# An antibody Fv against a bacterial plasmid stabilization protein

The starting design is an antibody Fv whose loops lie across strands and helices of a bacterial plasmid stabilization protein. Every structure and binding outcome here is computed, not measured.

Target: MNYAARWQLVVDRDVHKTLQRFPKKDADRILSAIAEMATNPYSGDVSKMRGEREVWRRRVGPYRIFYEVLLPQRTVHIFRLVRRTSTTY

Starting design: VH: QVQLVQSGAEVKKPGASVKVSCKASGYTDYLAQYNWMRQAPGQGLEWMGWIDVLIGATKYADKFQGRVTFTLDTSISTAYMELSRLRSDDTAVYYCARGSGGSPELAYWGQGTLVTVSS VL: DVVMTQSPLSLPVTLGQPASISCRSSQSLRLSRTITLLHWYLQKPGQSPQLLIYKVSNRASGVPDRFSGSGSGTDFTLKISRVEAEDVGVYYCMQNYGLTSTFGQGTKLEIK

Folding the sequences together gives this model.
């Protein structure tokens, strides 16, 4: 199936505010990744998370974008954005 | 906080085109999706479509496909709606609206632009 | 397209009394366990629409707590516990489930 068609983005307010606080260079990298997700949420450095939901994680350098892929609505719900600086890889 | 200011009222003849602007003030809105609606005199709200800032993607309501075009000028935080081949039943108040960031609910509305199509 | 049907279309109410507006969708608006994409707007006379309730039950900033929303999948209700003069206008439900959006026909609330 071709997933390269337009997806609706639903971005939680807290994610949007967190993004605005990051350095511009990093925010631009994260926005570029989100733009790729709006085109195809399954592409890139992504992992499906363990659990009962269709929850995914996309890695962008030290950052992690957590999102839910919702079909048939063709919606990506971005609900968490964190910066990882710990020894956990 | 976002404020949306639309261009002024327009009077057009049938067959012409109209381009309505919607200028946003406030913080940078990389995730904004501008929606366009219209409201004919005495009638309800009608959704026309949207354009997003992030990738410039558009969706047009089927009724307007082929006659409406949405564009952006991100350098001045302005969205545009152009409706071509105007008819008298295109007389309406046209609204732009958007959410906060990528939120789907339309929290911010422009003041509306009256477009009158008459001979 | 998702059809949104409001009732009543005309709602005369005595000041201080409760009011209730129904909105029904032709299909479920439930996006996930935690998100249902149904919103309410108020258009006061001579004004632009303003967001009143989003995602079924969340009040927008500045909206008095006499306004509440409820519902599930296809059936939704907006309630005003005590109608005030400033509540006069046309109320619209709206869905943006998926890539398209639809408004209900509107409910005109008037003080009798």
């Amino acid at each position: 199936m071709n997933y390269a068609a337009r997806w609706q983005l639903v971005v939680d307010r807290d994610v949007h505010k967190t993004l605005q606080r990051f350095p511009k260079k990093d925010a631009d990298r994260i926005l570029s990744a989100i733009a790729e997700m709006a085109t195809n949420p399954y592409s890139g450095d992504v992992s499906k998370m363990r659990g009962e939901r269709e929850v995914w994680r996309r890695r962008v350098g030290p950052y992690r974008i957590f999102y839910e892929v919702l079909l048939p609505q063709r919606t990506v719900h971005i609900f968490r954005l964190v910066r990882r600086t710990s020894t956990t890889y | 906080q976002v404020q949306l200011v639309q261009s002024g009222a327009e009077v057009k003849k049938p067959g012409a085109s109209v381009k309505v602007s919607c200028k946003a003030s406030g913080y940078t809105d990389y995730l904004a999706q501008y929606n366009w609606m219209r409201q004919a005199p005495g009638q309800g709200l009608e959704w026309m479509g949207w354009i997003d800032v992030l990738i410039g993607a558009t969706k047009y309501a089927d009724k307007f496909q082929g006659r409406v075009t949405f564009t952006l000028d991100t350098s001045i935080s302005t969205a545009y709606m152009e409706l071509s081949r105007l008819r008298s039943d295109d007389t309406a108040v046209y609204y732009c609206a958007r959410g906060s960031g990528g939120s789907p609910e339309l929290a911010y509305w422009g003041q509306g632009t009256l477009v009158t199509v008459s001979s | 397209d998702v059809v949104m049907t409001q009732s009543p279309l005309s709602l005369p109410v005595t000041l201080g009394q409760p009011a209730s507006i129904s909105c029904r969708s032709s299909q479920s608006l439930r996006l996930s366990r935690t998100i249902t994409l149904l919103h309410w707007y108020l258009q006061k006379p001579g004004q632009s629409p303003q967001l009143l309730i989003y995602k079924v039950s969340n009040r927008a900033s500045g909206v008095p707590d006499r306004f509440s929303g409820s519902g599930s999948g296809t059936d939704f209700t907006l309630k005003i516990s005590r109608v005030e003069a400033e509540d006069v206008g046309v109320y619209y439900c709206m869905q943006n489930y998926g890539l398209t959006s639809t408004f209900g026909q509107g409910t005109k609330l008037e003080i009798k």

Numbering is sequential along each chain. Heavy-chain CDR-H2 meets the target's L31, I34, A35 and R6, while CDR-H3 lies beside its V10 and V11. The light chain covers target Q8, L70, Q73 and T75.

## Loops around the target's strands

Q: Light-chain G98 grazes target Q8 and Q73. What does G98->S do?

A: Predicted affinity holds level, and glycine stays. Serine only brushes target Q8, apparently adding little.

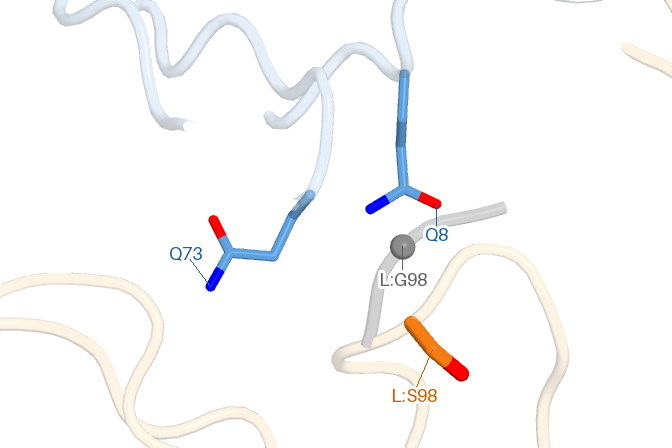
Light-chain G98->S near target Q8 and Q73, with the old side chain gray, the new one orange and target residues blue. The close-ups each come from a single predicted structure, whose polar contacts are dashed; only those that persist from model to model count as bonds in the text.

Q: Heavy-chain Y30 rests on target L31, and light-chain R33 lies against the similarly positive target R53. How do Y30->M and R33->F fare together?

A: They tie with the running best and are not kept. Methionine retains the contact, phenylalanine skims target R53, and heavy-chain D29 and S103 gain contacts. Removing the like-charge pairing brings no evident benefit in this combination.

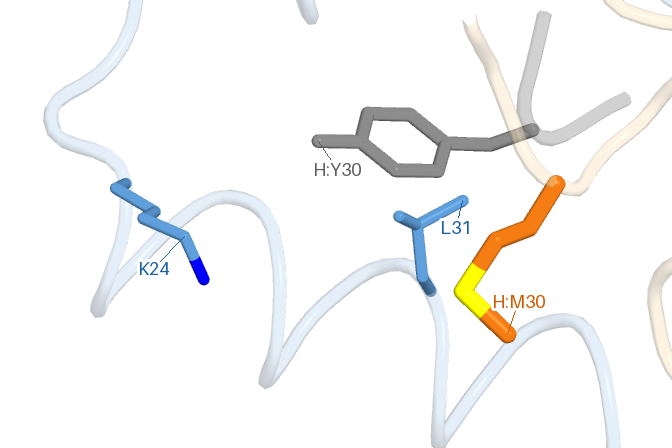
Heavy-chain Y30->M with target K24 and L31.

Q: Heavy-chain S103 hardly reaches target V11. What about S103->W?

A: The score is about the same, so serine stays. Tryptophan covers target V10 and V11, but heavy-chain G102 loses its backbone hydrogen bond to that V11, perhaps cancelling the benefit.

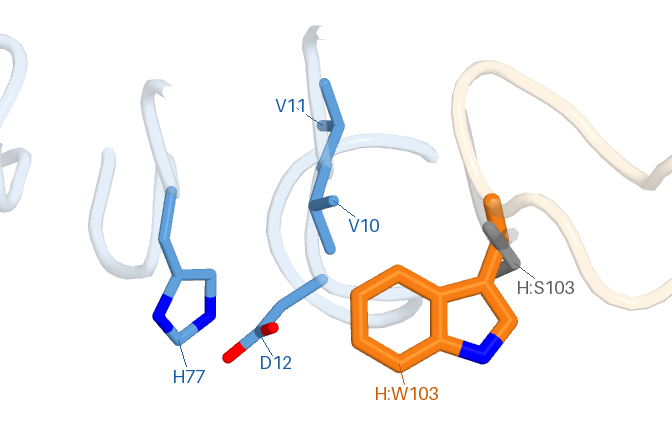
Heavy-chain S103->W with target V10, V11 and D12.

Q: And heavy-chain S103->I, from the same light contact?

A: Another tie, also set aside. Isoleucine leans on target R13, with no apparent advantage.

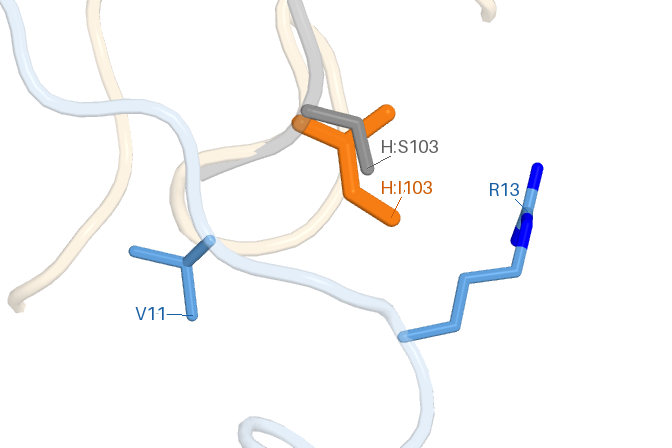
Heavy-chain S103->I with target V11 and R13.

## The light chain at target L70 and Q73

Q: Light-chain S32 sits against target L70. What follows from S32->T?

A: Predicted affinity rises, making this the running best. Threonine lightly touches target E68, L70 and H77, and the charges of light-chain R33 and target R53 separate. The branched side chain may adjust the loop, though that charge pairing returns later.

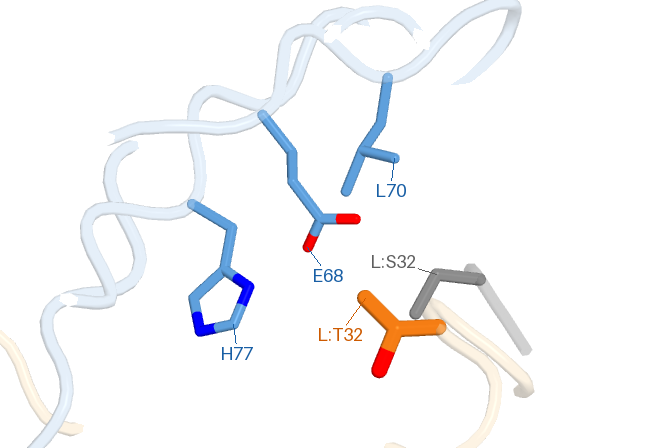
Light-chain S32->T with target E68, L70 and H77.

Q: Light-chain Y97 touches and hydrogen-bonds to target Q73, while light-chain L99 meets target Q8. How do Y97->F and L99->I compare?

A: The pair is a predicted loss and is dropped. Phenylalanine keeps the contact without the hydrogen bond, and isoleucine trades packing for a backbone hydrogen bond to target Q8. This step cannot separate their effects.

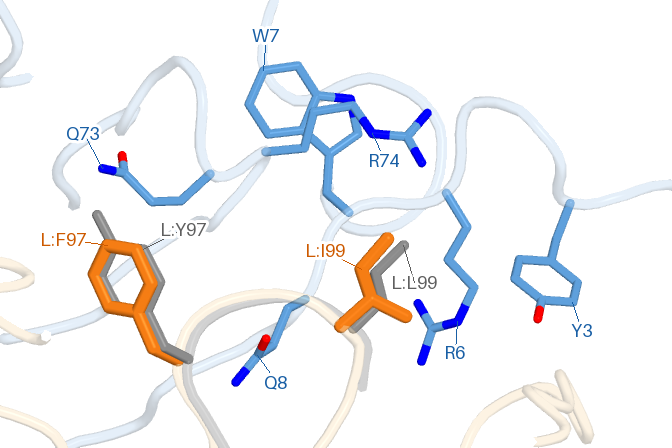
Light-chain Y97->F and L99->I with target W7, Q8, Q73 and R74.

Q: Light-chain L31 nestles among target V10, L70, Q73 and T75. What happens with L31->W?

A: Predicted affinity falls sharply, so leucine stays. Tryptophan keeps those neighbours, makes a backbone hydrogen bond to target Q73 and reaches target H77, which light-chain I35 lets go. The large ring probably crowds a space suited to leucine.

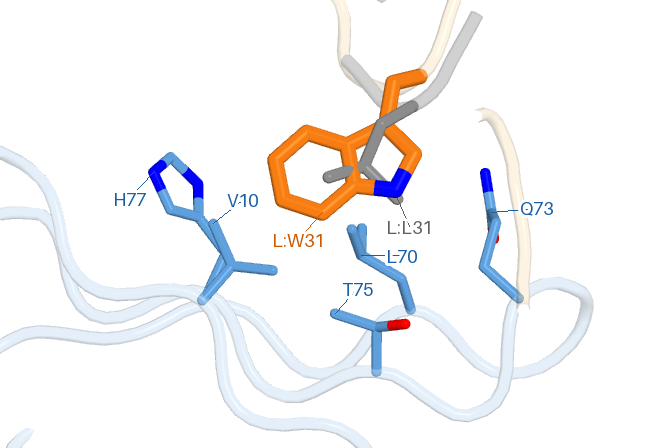
Light-chain L31->W with target V10, L70, Q73, T75 and H77.

## CDR-H2 and CDR-L3

Q: Heavy-chain D52 forms a salt bridge with target R6. What does D52->L do?

A: It brings a large predicted gain and joins the running best. Leucine settles against target L9, and heavy-chain I55 now also reaches target A38. Nonpolar packing seems worth more here than the salt bridge, possibly because stripping water from aspartate is costly.

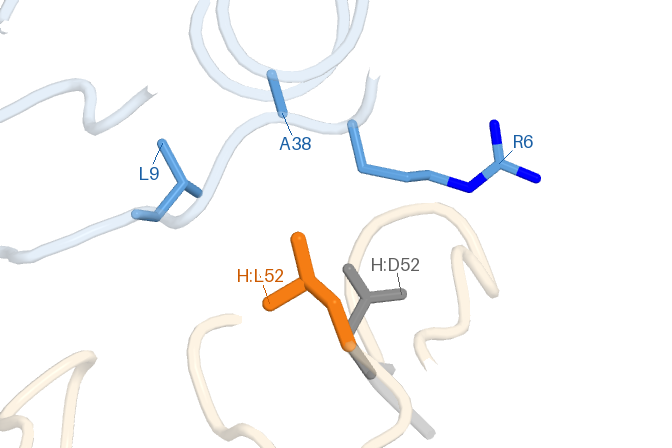
Heavy-chain D52->L with target R6, L9 and A38.

Q: Light-chain Y97 still touches and hydrogen-bonds to target Q73. How does Y97->L fare?

A: Predicted binding is essentially unchanged, and tyrosine stays. Leucine keeps the contact without the bond, suggesting that the bond is dispensable.

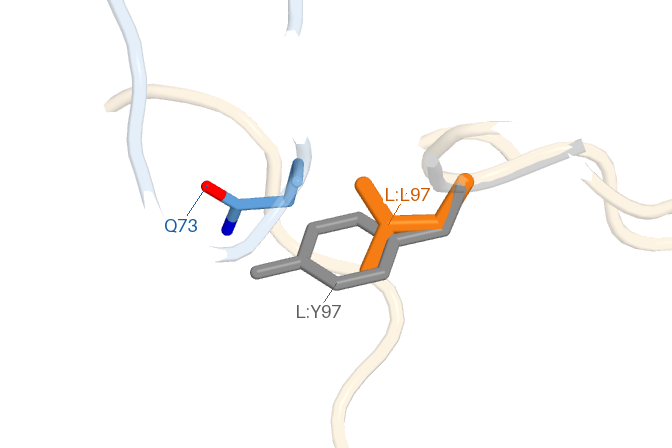
Light-chain Y97->L with target Q73.

Q: Heavy-chain I55 spans target A35 and A38. What about I55->T?

A: The two are comparable by the score, and isoleucine remains. Threonine holds only target A35, so the second contact probably matters little.

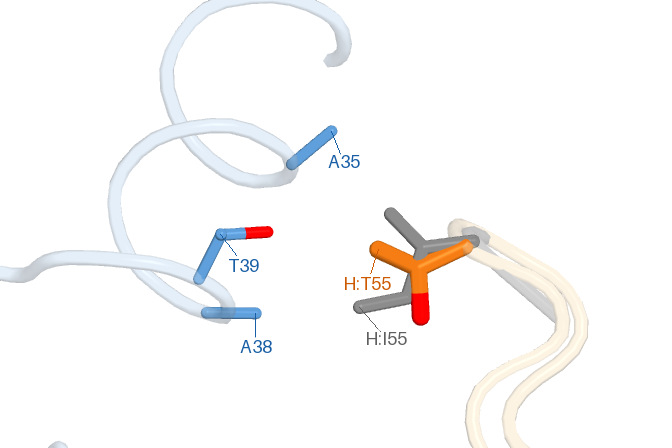
Heavy-chain I55->T with target A35, A38 and T39.

Q: Light-chain G98 now makes a backbone hydrogen bond to target Q8, while light-chain S101 has no lasting target contact. What comes of G98->R with S101->A?

A: The result is a better predicted binder, and both replacements carry forward. Arginine lies along target Q73 and hydrogen-bonds to the backbone of target P72, while alanine makes no steady contact. The backbones of light-chain R30 and Y97 gain bonds to target Q73 and Q8, respectively. Either replacement could contribute.

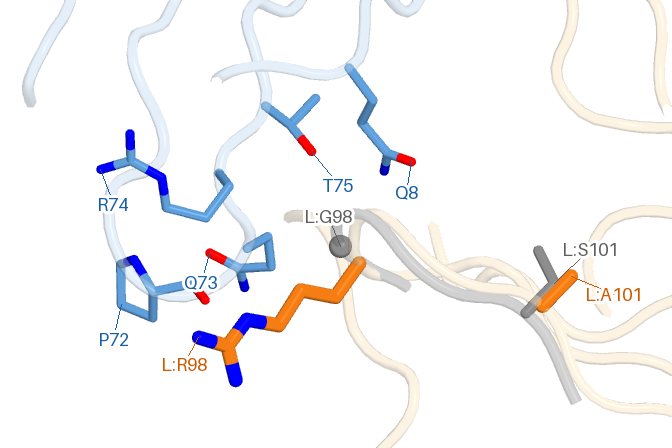
Light-chain G98->R and S101->A with target Q8, P72 and Q73.

Q: Light-chain R98 engages target P72 and Q73. What does R98->G do with light-chain A101 left in place?

A: The reversal is inferior by the score, so arginine stays. Glycine regains its bond to target Q8, but heavy-chain W50 loses contact there, and heavy-chain T58 loses contacts with target N2 and Y3. This isolates a contribution from arginine, whose reach may help seat both chains.

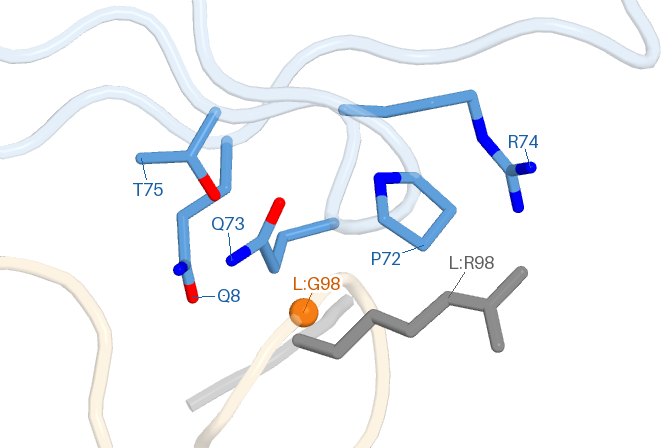
Light-chain R98->G with target Q8, P72 and Q73.

Q: Light-chain Y97 now touches target Q73 and bonds through its backbone to target Q8. How does Y97->L fare in this setting?

A: Predicted affinity again holds steady, and tyrosine is retained. Leucine still meets target Q73, though its own backbone bond and that of light-chain L31 are absent. Packing appears sufficient here.

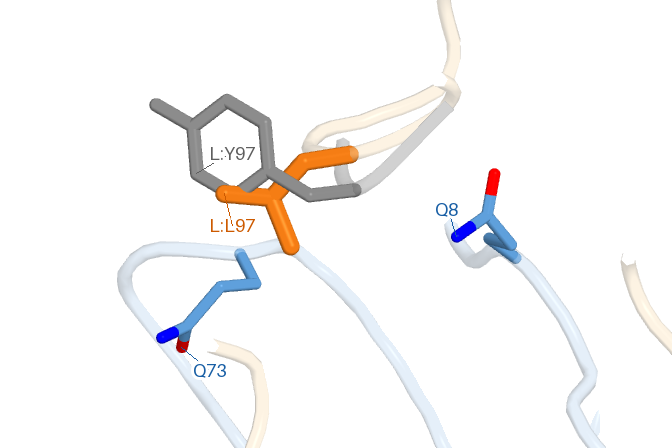
Light-chain Y97->L with target Q8 and Q73.

## The target's N-terminal stretch

Q: Light-chain L99 fits against target W7, Q8 and R74. What happens with L99->W?

A: It is predicted to bind far worse and is discarded. Tryptophan adds hydrogen bonds and reaches target A5 and R6. However, heavy-chain W50 loses target A5 and Q8, and heavy-chain L31 loses target V11. The extra bulk likely disturbs the heavy chain's fit.

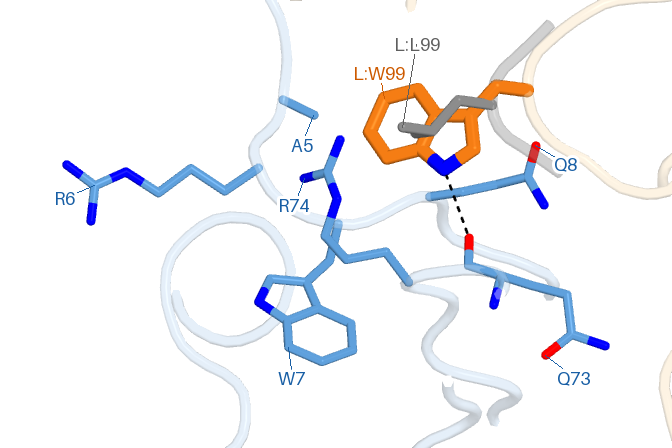
Light-chain L99->W with target A5, R6, W7, Q8 and R74.

Q: Heavy-chain A57 lies against target Y3 and A5. What about A57->L?

A: The predicted loss is large, and alanine stays. Leucine meets target R6 instead, while heavy-chain W50 and I55 shed contacts. Close approach here seems to require a small side chain.

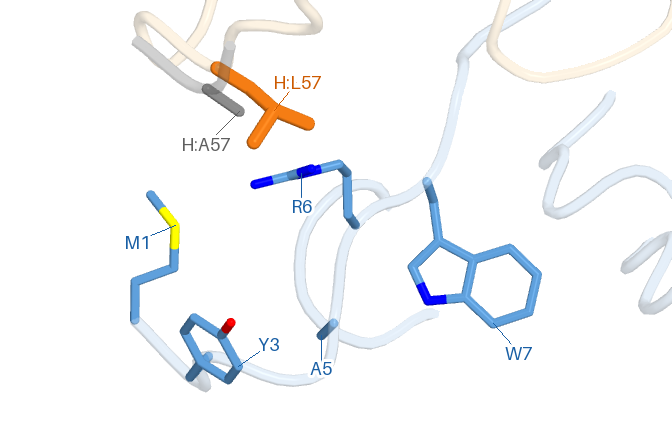
Heavy-chain A57->L with target Y3, A5 and R6.

## CDR-L1 and CDR-L3

Q: Light-chain T32 skims target E68, L70 and H77, and light-chain N96 makes a backbone hydrogen bond to target Q8. What do T32->H and N96->L do together?

A: They give a much poorer predicted binder and are not kept. The Fv adopts a different pose, with histidine against target F66 and F79 and leucine lacking a steady partner. Neither replacement can be blamed individually.

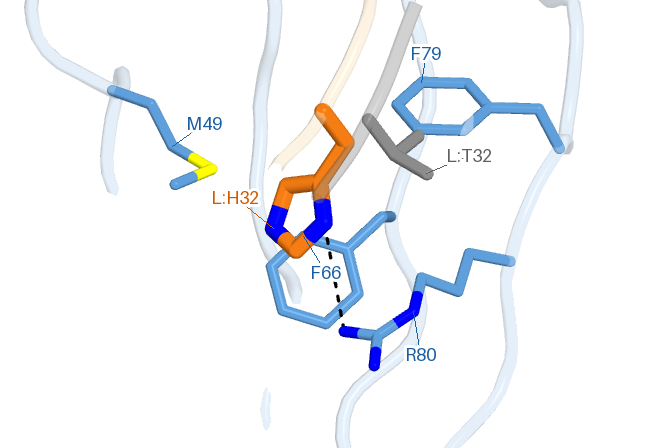
Light-chain T32->H with target F66 and F79, the old binder overlaid on the new pose.

## What this target wants

The overall best carries heavy-chain D52->L and light-chain S32->T, G98->R and S101->A. It is predicted to bind far better than the start, with a confidently modelled interface.

Final design: VH: QVQLVQSGAEVKKPGASVKVSCKASGYTDYLAQYNWMRQAPGQGLEWMGWILVLIGATKYADKFQGRVTFTLDTSISTAYMELSRLRSDDTAVYYCARGSGGSPELAYWGQGTLVTVSS VL: DVVMTQSPLSLPVTLGQPASISCRSSQSLRLTRTITLLHWYLQKPGQSPQLLIYKVSNRASGVPDRFSGSGSGTDFTLKISRVEAEDVGVYYCMQNYRLTATFGQGTKLEIK

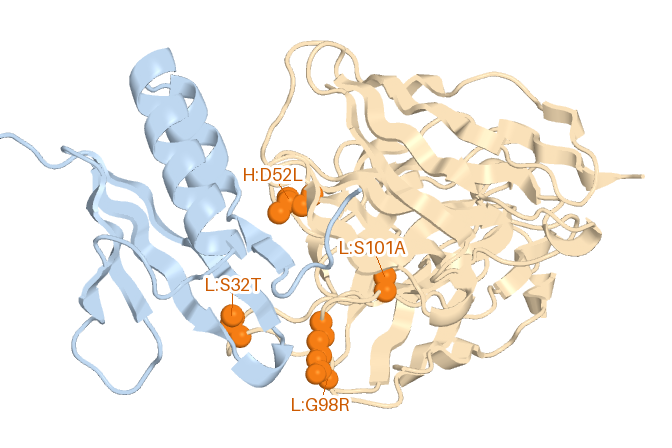
The final complex, with the target pale blue, the binder pale orange and side chains that differ from the start as orange spheres.

On the heavy chain, the predictions favor nonpolar L52 against target L9 and small A57 beside target Y3 and A5. Heavy-chain L54 covers the target helix, and the backbones of heavy-chain T58 and G102 pair with the target, though these three positions go untested.

On the light chain, they favor leucine at 31 and 99, threonine at 32, and arginine at 98 reaching target P72 and Q73. Light-chain 97 accepts tyrosine or leucine, and heavy-chain 55 and 103 tolerate the replacements tried.

The predictions argue against extra bulk at light-chain 31 and 99 and heavy-chain 57. In each case, the larger side chain finds new contacts while other binder residues lose theirs.